Researcher: A tyrosine on one of the target's strands sits in this site, with a tryptophan and a short helix nearby. The target is the asymmetrical bis(5'-nucleosyl)-tetraphosphatase of Bulleidia extructa, and the binder is a nanobody, numbered sequentially along its chain.

Target: MKKEISCGAIVYRDDLKQRRFLVIHQVQGHWTFPKGHMEQGQDEFMTAKREVFEETNVKIQLLPGFRRGHHYLVMPSVWKKVIFFVAKALNGDLKPQLEEVCEVYWLTQEEVENILTYPSDSTIFQEAIDFFALDFNN

Starting nanobody: QVQLVESGGGLVRTGGSLRLSCAASGSTSGIISMKWYRQAPGLQREWIATISSEGSINYASSVEGRFTGSRENEETVYLYLNNLEPEDTAVYYCEVLIAVPIRSYWGQGTQVTVSS

Predicted starting complex, target first:
């Protein structure tokens, strides 16, 4: 059984008391959060930061306390594990990496809830929203 | 359910400027971006600029520094074409992307012609 690991982040930015999230439209047609394969010599945090930057030109600061993932079978005997962290954007200048990403957007919570392609990503996104609500109320 | 109208094209001399506008009407709630493309005779359609609903703007490298996008409101964007060259001659199109359900709508285009 072969496993492939991808790491990424649910990235937020706050503008005028409205929080927006970084969403990509992949060349394959999927709307999801930025993520990509872990390379030799990198851990999950390094992978998430690198992939977000490479795909979107956004630098991030990962937040502690949120790590969620899911597994799926991409072909017989090949499992893919996807891990998402949450992160704050350090800049907001978007530039899609056109080989893999057609478009990059800052979307509101409602827009993200309606646009995400995979139910598993939507579930993790709701968990991220719940995570933010606990931190805000503290 | 969305109609797009581009306007502002015309004939201009090399080095000249134009302002294109794109106005969306109809069922326009949920717009996430309005984009500019162009297509010259015999060439593929070329992406020029994306103006997102949150205000960020991205440009193709071929026009960066010469073209400027802006948003007047949720349904109307502009493209300012400066320092125009004959190679900029094309039909300029606007596309609106709506999130729920995901759908693109296109305008009929506006012709820009740059003479020597």
């Amino acid at each position: 059984m072969k496993k492939e690991i991808s790491c990424g982040a649910i990235v937020y930015r706050d503008d005028l008391k409205q929080r927006r999230f970084l969403v990509i439209h992949q060349v394959q047609g999927h709307w999801t959060f930025p993520k990509g394969h872990m390379e030799q010599g990198q851990d999950e945090f390094m992978t998430a930061k690198r992939e977000v930057f490479e795909e979107t030109n956004v630098k991030i600061q990962l937040l502690p306390g949120f790590r969620r993932g899911h597994h799926y079978l991409v072909m017989p005997s090949v499992w893919k594990k996807v891990i998402f962290f949450v992160a704050k954007a350090l800049n907001g200048d978007l530039k899609p990496q056109l080989e893999e990403v057609c478009e990059v957007y800052w979307l509101t919570q409602e827009e993200v809830e309606n646009i995400l392609t995979y139910p598993s990503d939507s579930t993790i996104f709701q968990e991220a929203i719940d995570f933010f609500a606990l931190d805000f109320n503290n | 359910q969305v109609q797009l109208v581009e306007s502002g094209g015309g004939l201009v001399r090399t080095g000249g400027s134009l302002r294109l506008s794109c106005a969306a009407s109809g069922s326009t709630s949920g717009i996430i971006s309005m984009k500019w493309y162009r297509q010259a005779p015999g060439l593929q359609r070329e992406w020029i600029a994306t103006i997102s609903s949150e205000g960020s703007i991205n440009y193709a490298s071929s026009v960066e520094g010469r073209f400027t996008g802006s948003r007047e409101n949720e349904e109307t964007v502009y493209l300012y074409l400066n320092n125009l060259e004959p190679e900029d001659t094309a039909v300029y199109y606007c596309e609106v992307l709506i999130a729920v359900p995901i759908r693109s709508y296109w305008g009929q285009g506006t012709q820009v012609t740059v003479s020597s």

Modeller: Every structure and effect here comes from computation, not measurement. At the start, the binder's S33 in CDR1 hydrogen-bonds to that tyrosine, target Y105. Binder K35 and E54 form salt bridges with target E103 and R13, respectively, while CDR3 lies against target W31 and the helix. The best design so far is the parent of each mutant.

Researcher: What does L97M do in CDR3?

Modeller: The modelled interaction is about as strong as before, so the parent stays. Leucine rests against target W31 and Y105, while methionine keeps only W31. The position seems to tolerate either flexible or branched hydrophobic chains.

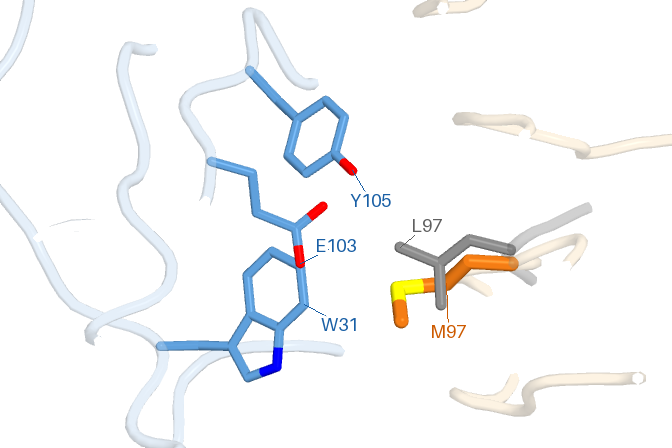
L97M beside target W31, E103 and Y105, with the old side chain gray, the new one orange and target residues blue. Here and below, any dashes link polar atoms that lie close in one sampled model; the discussion ignores those that don't recur across predictions.

Researcher: And S56Y in CDR2 with I102F in CDR3?

Modeller: This mutant is far more likely to bind, by the model, and becomes the parent. Serine only grazes target L94, whereas tyrosine covers L94, P96 and V104 and hydrogen-bonds to the V104 backbone. Binder F102 meets target W31 and I115, as isoleucine does. Binder E54 trades its salt bridge for contacts including a hydrogen bond to the target's W106 backbone. Filling a hydrophobic patch plausibly helps, but this comparison cannot divide the credit.

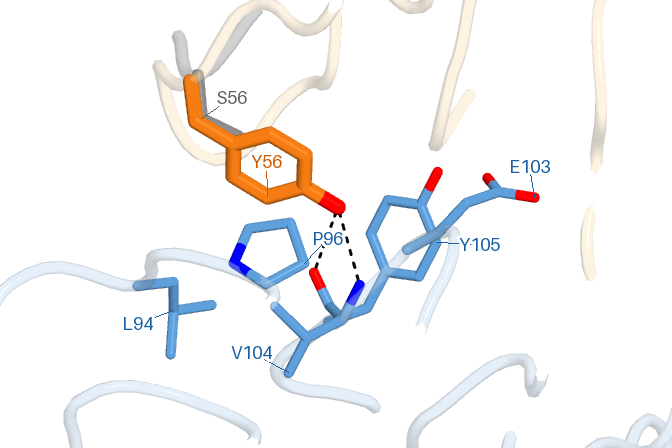
S56Y near target L94, P96 and V104, with the old binder laid onto the new pose.

Researcher: What about P101N in CDR3?

Modeller: The modelled interaction gets much weaker, and the parent is kept. Proline hardly reaches target N114, yet with asparagine the binder has no reliable placement. Proline restricts the backbone, so it may hold the loop in shape for its neighbours.

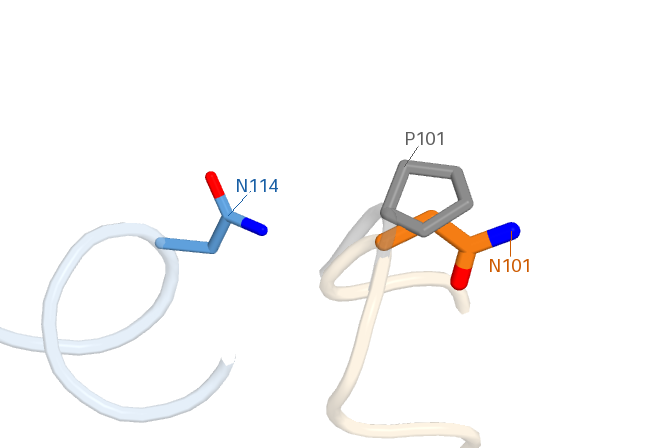
P101N beside target N114.

Researcher: How does S52M in CDR2 fare with V100S in CDR3?

Modeller: Binding is less likely, by the model, so neither is retained. The binder adopts a different pose, with position 52 brushing target E103 instead of Y105. Valine lies against target E110, E111 and N114, while serine finds no lasting partner. Losing that helix contact could matter, though either swap may be responsible.

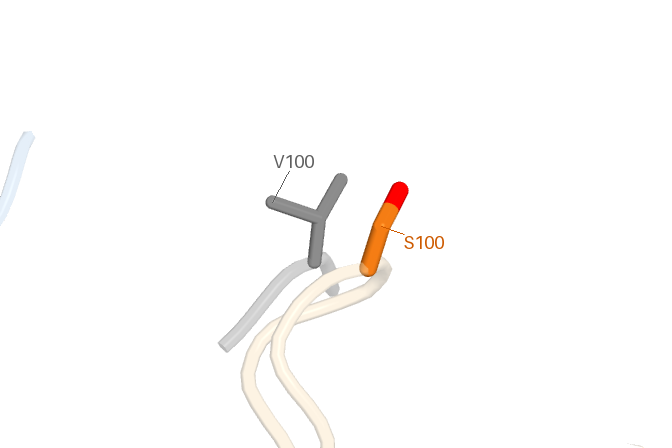
V100S with the old binder laid onto the new pose and no target residue near enough to draw.

Researcher: What happens with Y56V?

Modeller: It weakens the modelled interaction, and tyrosine stays. Valine just skims target L94, giving up P96, V104 and the backbone hydrogen bond. Binder E54 returns to target R13. Hydrophobic character alone appears insufficient here without the reach of a large side chain.

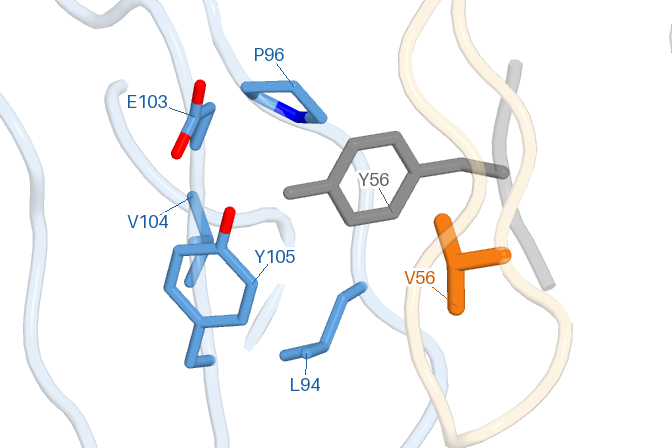
Y56V beside target L94, P96 and V104.

Researcher: And V100L?

Modeller: The modelled interaction gets stronger, making this the parent. Both side chains meet target E110, E111 and N114, and binder I32 loses touch with target L107, so the contacts don't explain the gain. Perhaps the longer leucine fits better against the carbon portions of those polar side chains.

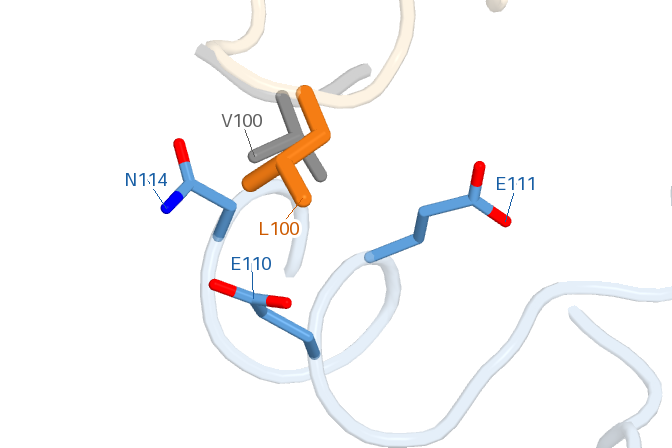
V100L against target E110, E111 and N114.

Researcher: What about N58L in CDR2, together with L97D and L100I?

Modeller: That mutant is less likely to bind, by the model, and is set aside. Binder L58 adds target P96 to its contact with L98, and binder I100 keeps the same helix partners. Aspartate at 97, however, gives up target W31 and puts a negative charge near target E103. Binder S33 also loses target Y105. Repulsion is a reasonable suspect, though it is not isolated.

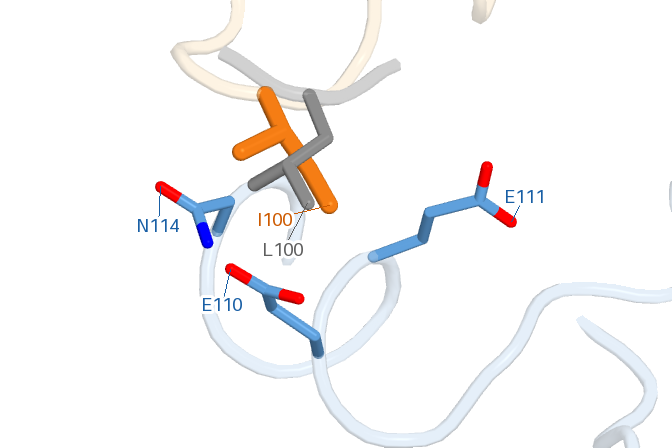
L100I against target E110, E111 and N114.

Researcher: What does F102I do alone?

Modeller: Binding becomes far less likely, by the model, so phenylalanine remains. Isoleucine keeps target I115 and a backbone hydrogen bond to target N114, but loses W31. The broad ring probably fills this space better, which suggests it contributes to the earlier double swap's gain.

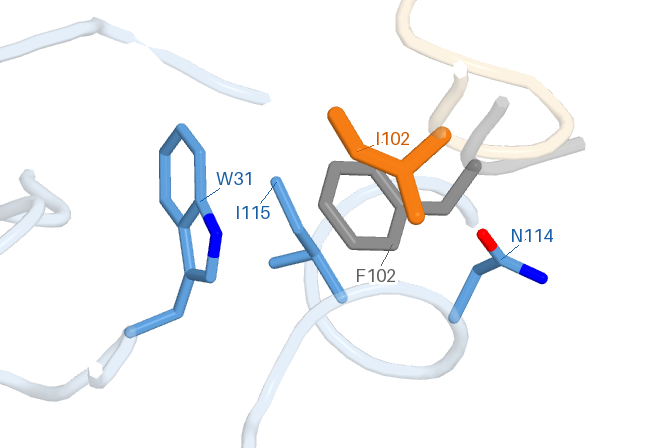
F102I among target W31, N114 and I115.

Researcher: And Y56W?

Modeller: Tryptophan strengthens the modelled interaction and is carried forward. It keeps tyrosine's contacts with target L94, P96, E103 and V104, including the backbone hydrogen bond, and extends to Y105. Binder N58 also gains a hydrogen bond to the target's C102 backbone. The larger ring seems to cover more surface while still offering a donor.

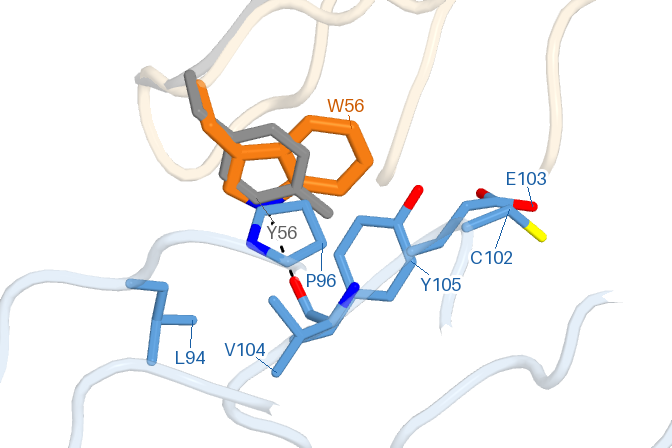
Y56W among target L94, P96, C102, E103, V104 and Y105.

Researcher: How about I32N in CDR1 with F102K?

Modeller: The modelled interaction is far weaker, leaving the parent unchanged. Asparagine still meets target Y105, as isoleucine does. Lysine keeps target I115 but loses W31, and binder N58 slips off target L98. A charged chain probably replaces the ring poorly, although I32N may share the blame.

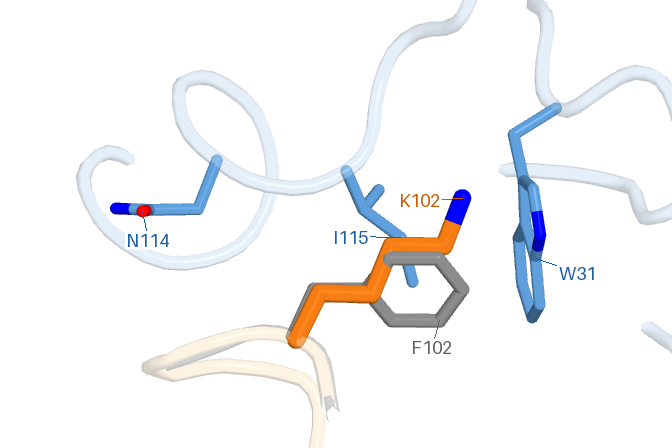
F102K near target W31, N114 and I115.

Researcher: What comes of I32L, S52R and F102V?

Modeller: By the model, this mutant is much less likely to bind, and it is dropped. In the parent, binder I32 leans on target Y105, S52 grazes it, and F102 meets target W31 and I115. The mutant has no dependable pose to compare. Losing the ring fits the earlier results, but arginine's bulk could also interfere.

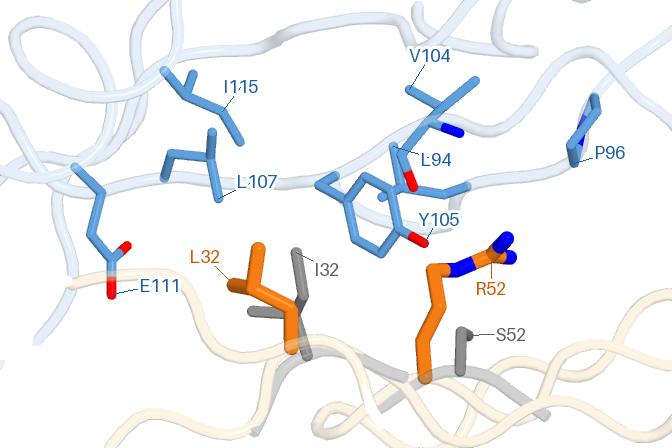
I32L and S52R near target V104, Y105 and L107.

Researcher: And I32V with S33K?

Modeller: The modelled interaction weakens sharply, so the parent stands. Both original residues touch target Y105, serine through a hydrogen bond, and the mutant cannot be placed with confidence. A long lysine may not fit where the small hydroxyl does, but its effect cannot be separated from valine's.

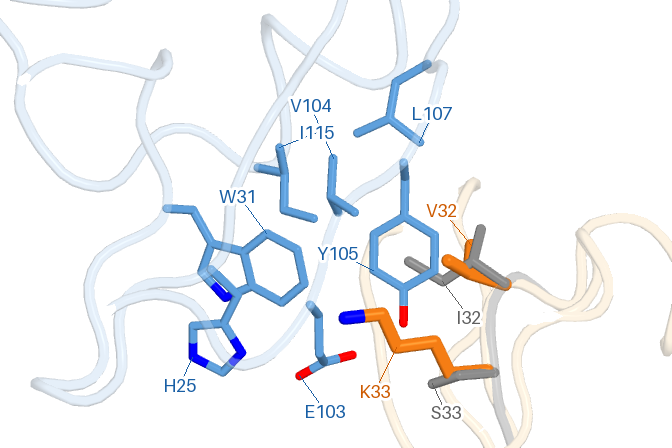
S33K and I32V near target W31, E103 and Y105, with the mutant laid onto the parent's pose.

Researcher: What about W56Y, N58W and L97M together?

Modeller: This combination is more likely to bind, by the model, and takes over as parent. The pose shifts, with binder Y56 now on target D93 and L94. Binder W58 leaves target L98 for P96 and E103, keeping the hydrogen bond to the C102 backbone. Position 97 moves from target W31 to Y105. Binder W47, in the framework, picks up target L98, binder S52 settles against target Y105, and binder E54 regains target R13.

W58 seems to take over part of the surface W56 covered. That could explain why tyrosine now serves at 56, though no single swap can claim the gain.

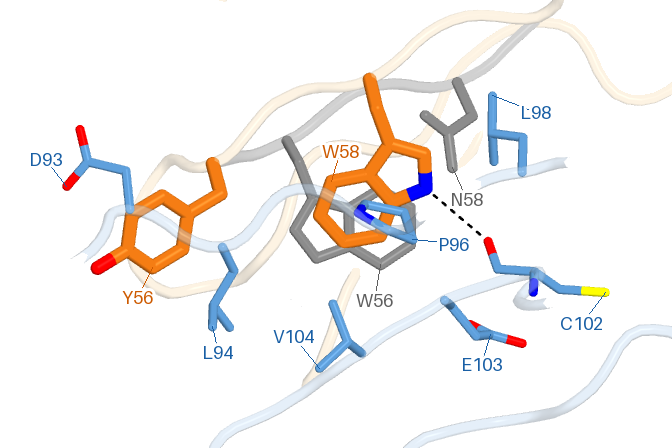
W56Y and N58W near target D93, L94, P96, C102 and E103.

Researcher: And Y56F with W58F?

Modeller: A much weaker modelled interaction results, and both are discarded. Binder F56 adds target G92 and W106 to D93 and L94. Binder F58 sits on target L94 and P96, losing E103 and the hydrogen bond to C102, while binder I32 leaves target Y105. Both swaps remove a side-chain donor, so rings alone may not be enough.

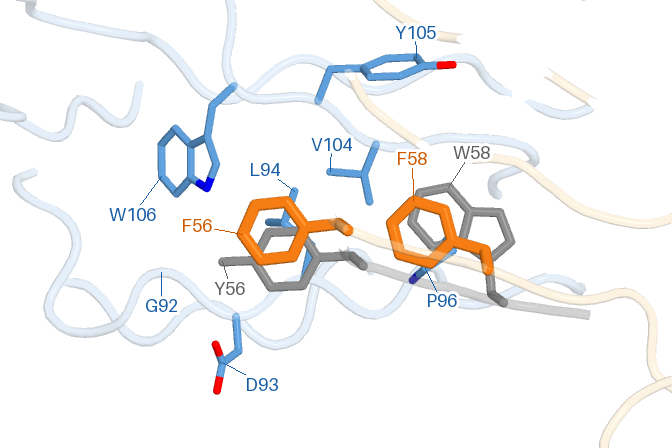
W58F and Y56F near target G92, D93, L94, P96 and W106.

Researcher: How does S52R do with Y56F?

Modeller: Binding is far less likely, by the model, and the parent holds. Binder S52 rests on target Y105 and binder Y56 on target D93 and L94, but the mutant yields no trustworthy pose. Arginine may crowd Y105, or the tyrosine hydroxyl may matter. Neither swap appears alone.

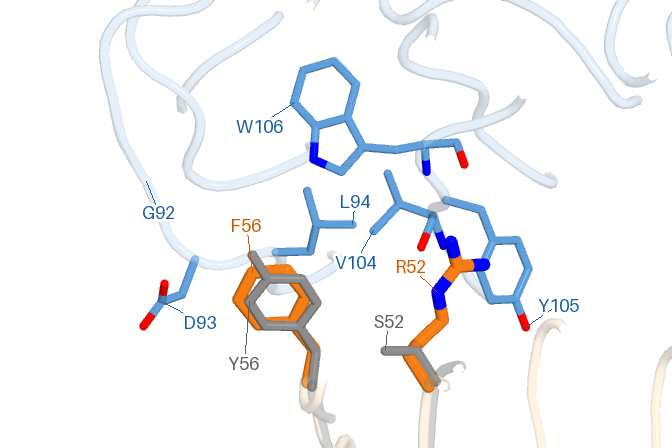
S52R and Y56F near target D93, L94 and Y105, with the mutant laid onto the parent's pose.

Researcher: Which design is best overall?

Modeller: The one carrying S56Y, N58W, L97M, V100L and I102F. Its predicted interface is confident, and it is far more likely to bind than the start, by the model.

Final nanobody: QVQLVESGGGLVRTGGSLRLSCAASGSTSGIISMKWYRQAPGLQREWIATISSEGYIWYASSVEGRFTGSRENEETVYLYLNNLEPEDTAVYYCEVMIALPFRSYWGQGTQVTVSS

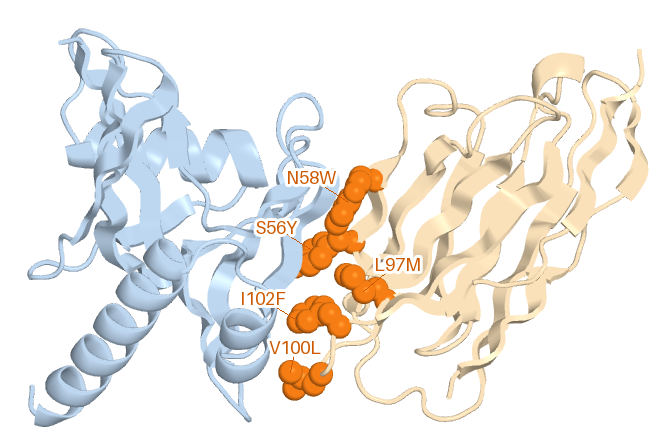
The final complex, target pale blue and binder pale orange, with side chains that differ from the start as orange spheres.

Researcher: So what does this target want from a binder?

Modeller: The predictions favor surrounding target Y105 with small serines at binder positions 33 and 52 and hydrophobic chains at 32 and 97. Binder K35 and E54 supply the opposite charges for target E103 and R13. Around target L94 and P96, large aromatics with donors do best, namely Y56 paired with W58.

On the helix side, the predictions favor binder L100 against target E110, E111 and N114, P101 presumably to shape the loop, and F102. That ring ends up on target E111 and I115, so touching W31 does not seem essential.

They argue against valine at 56, replacing the proline, and giving up the ring at 102. With less certainty, because these swaps come in combinations, they disfavor serine at 100, an acid at 97, long side chains at 33 or 52, and phenylalanines at 56 and 58.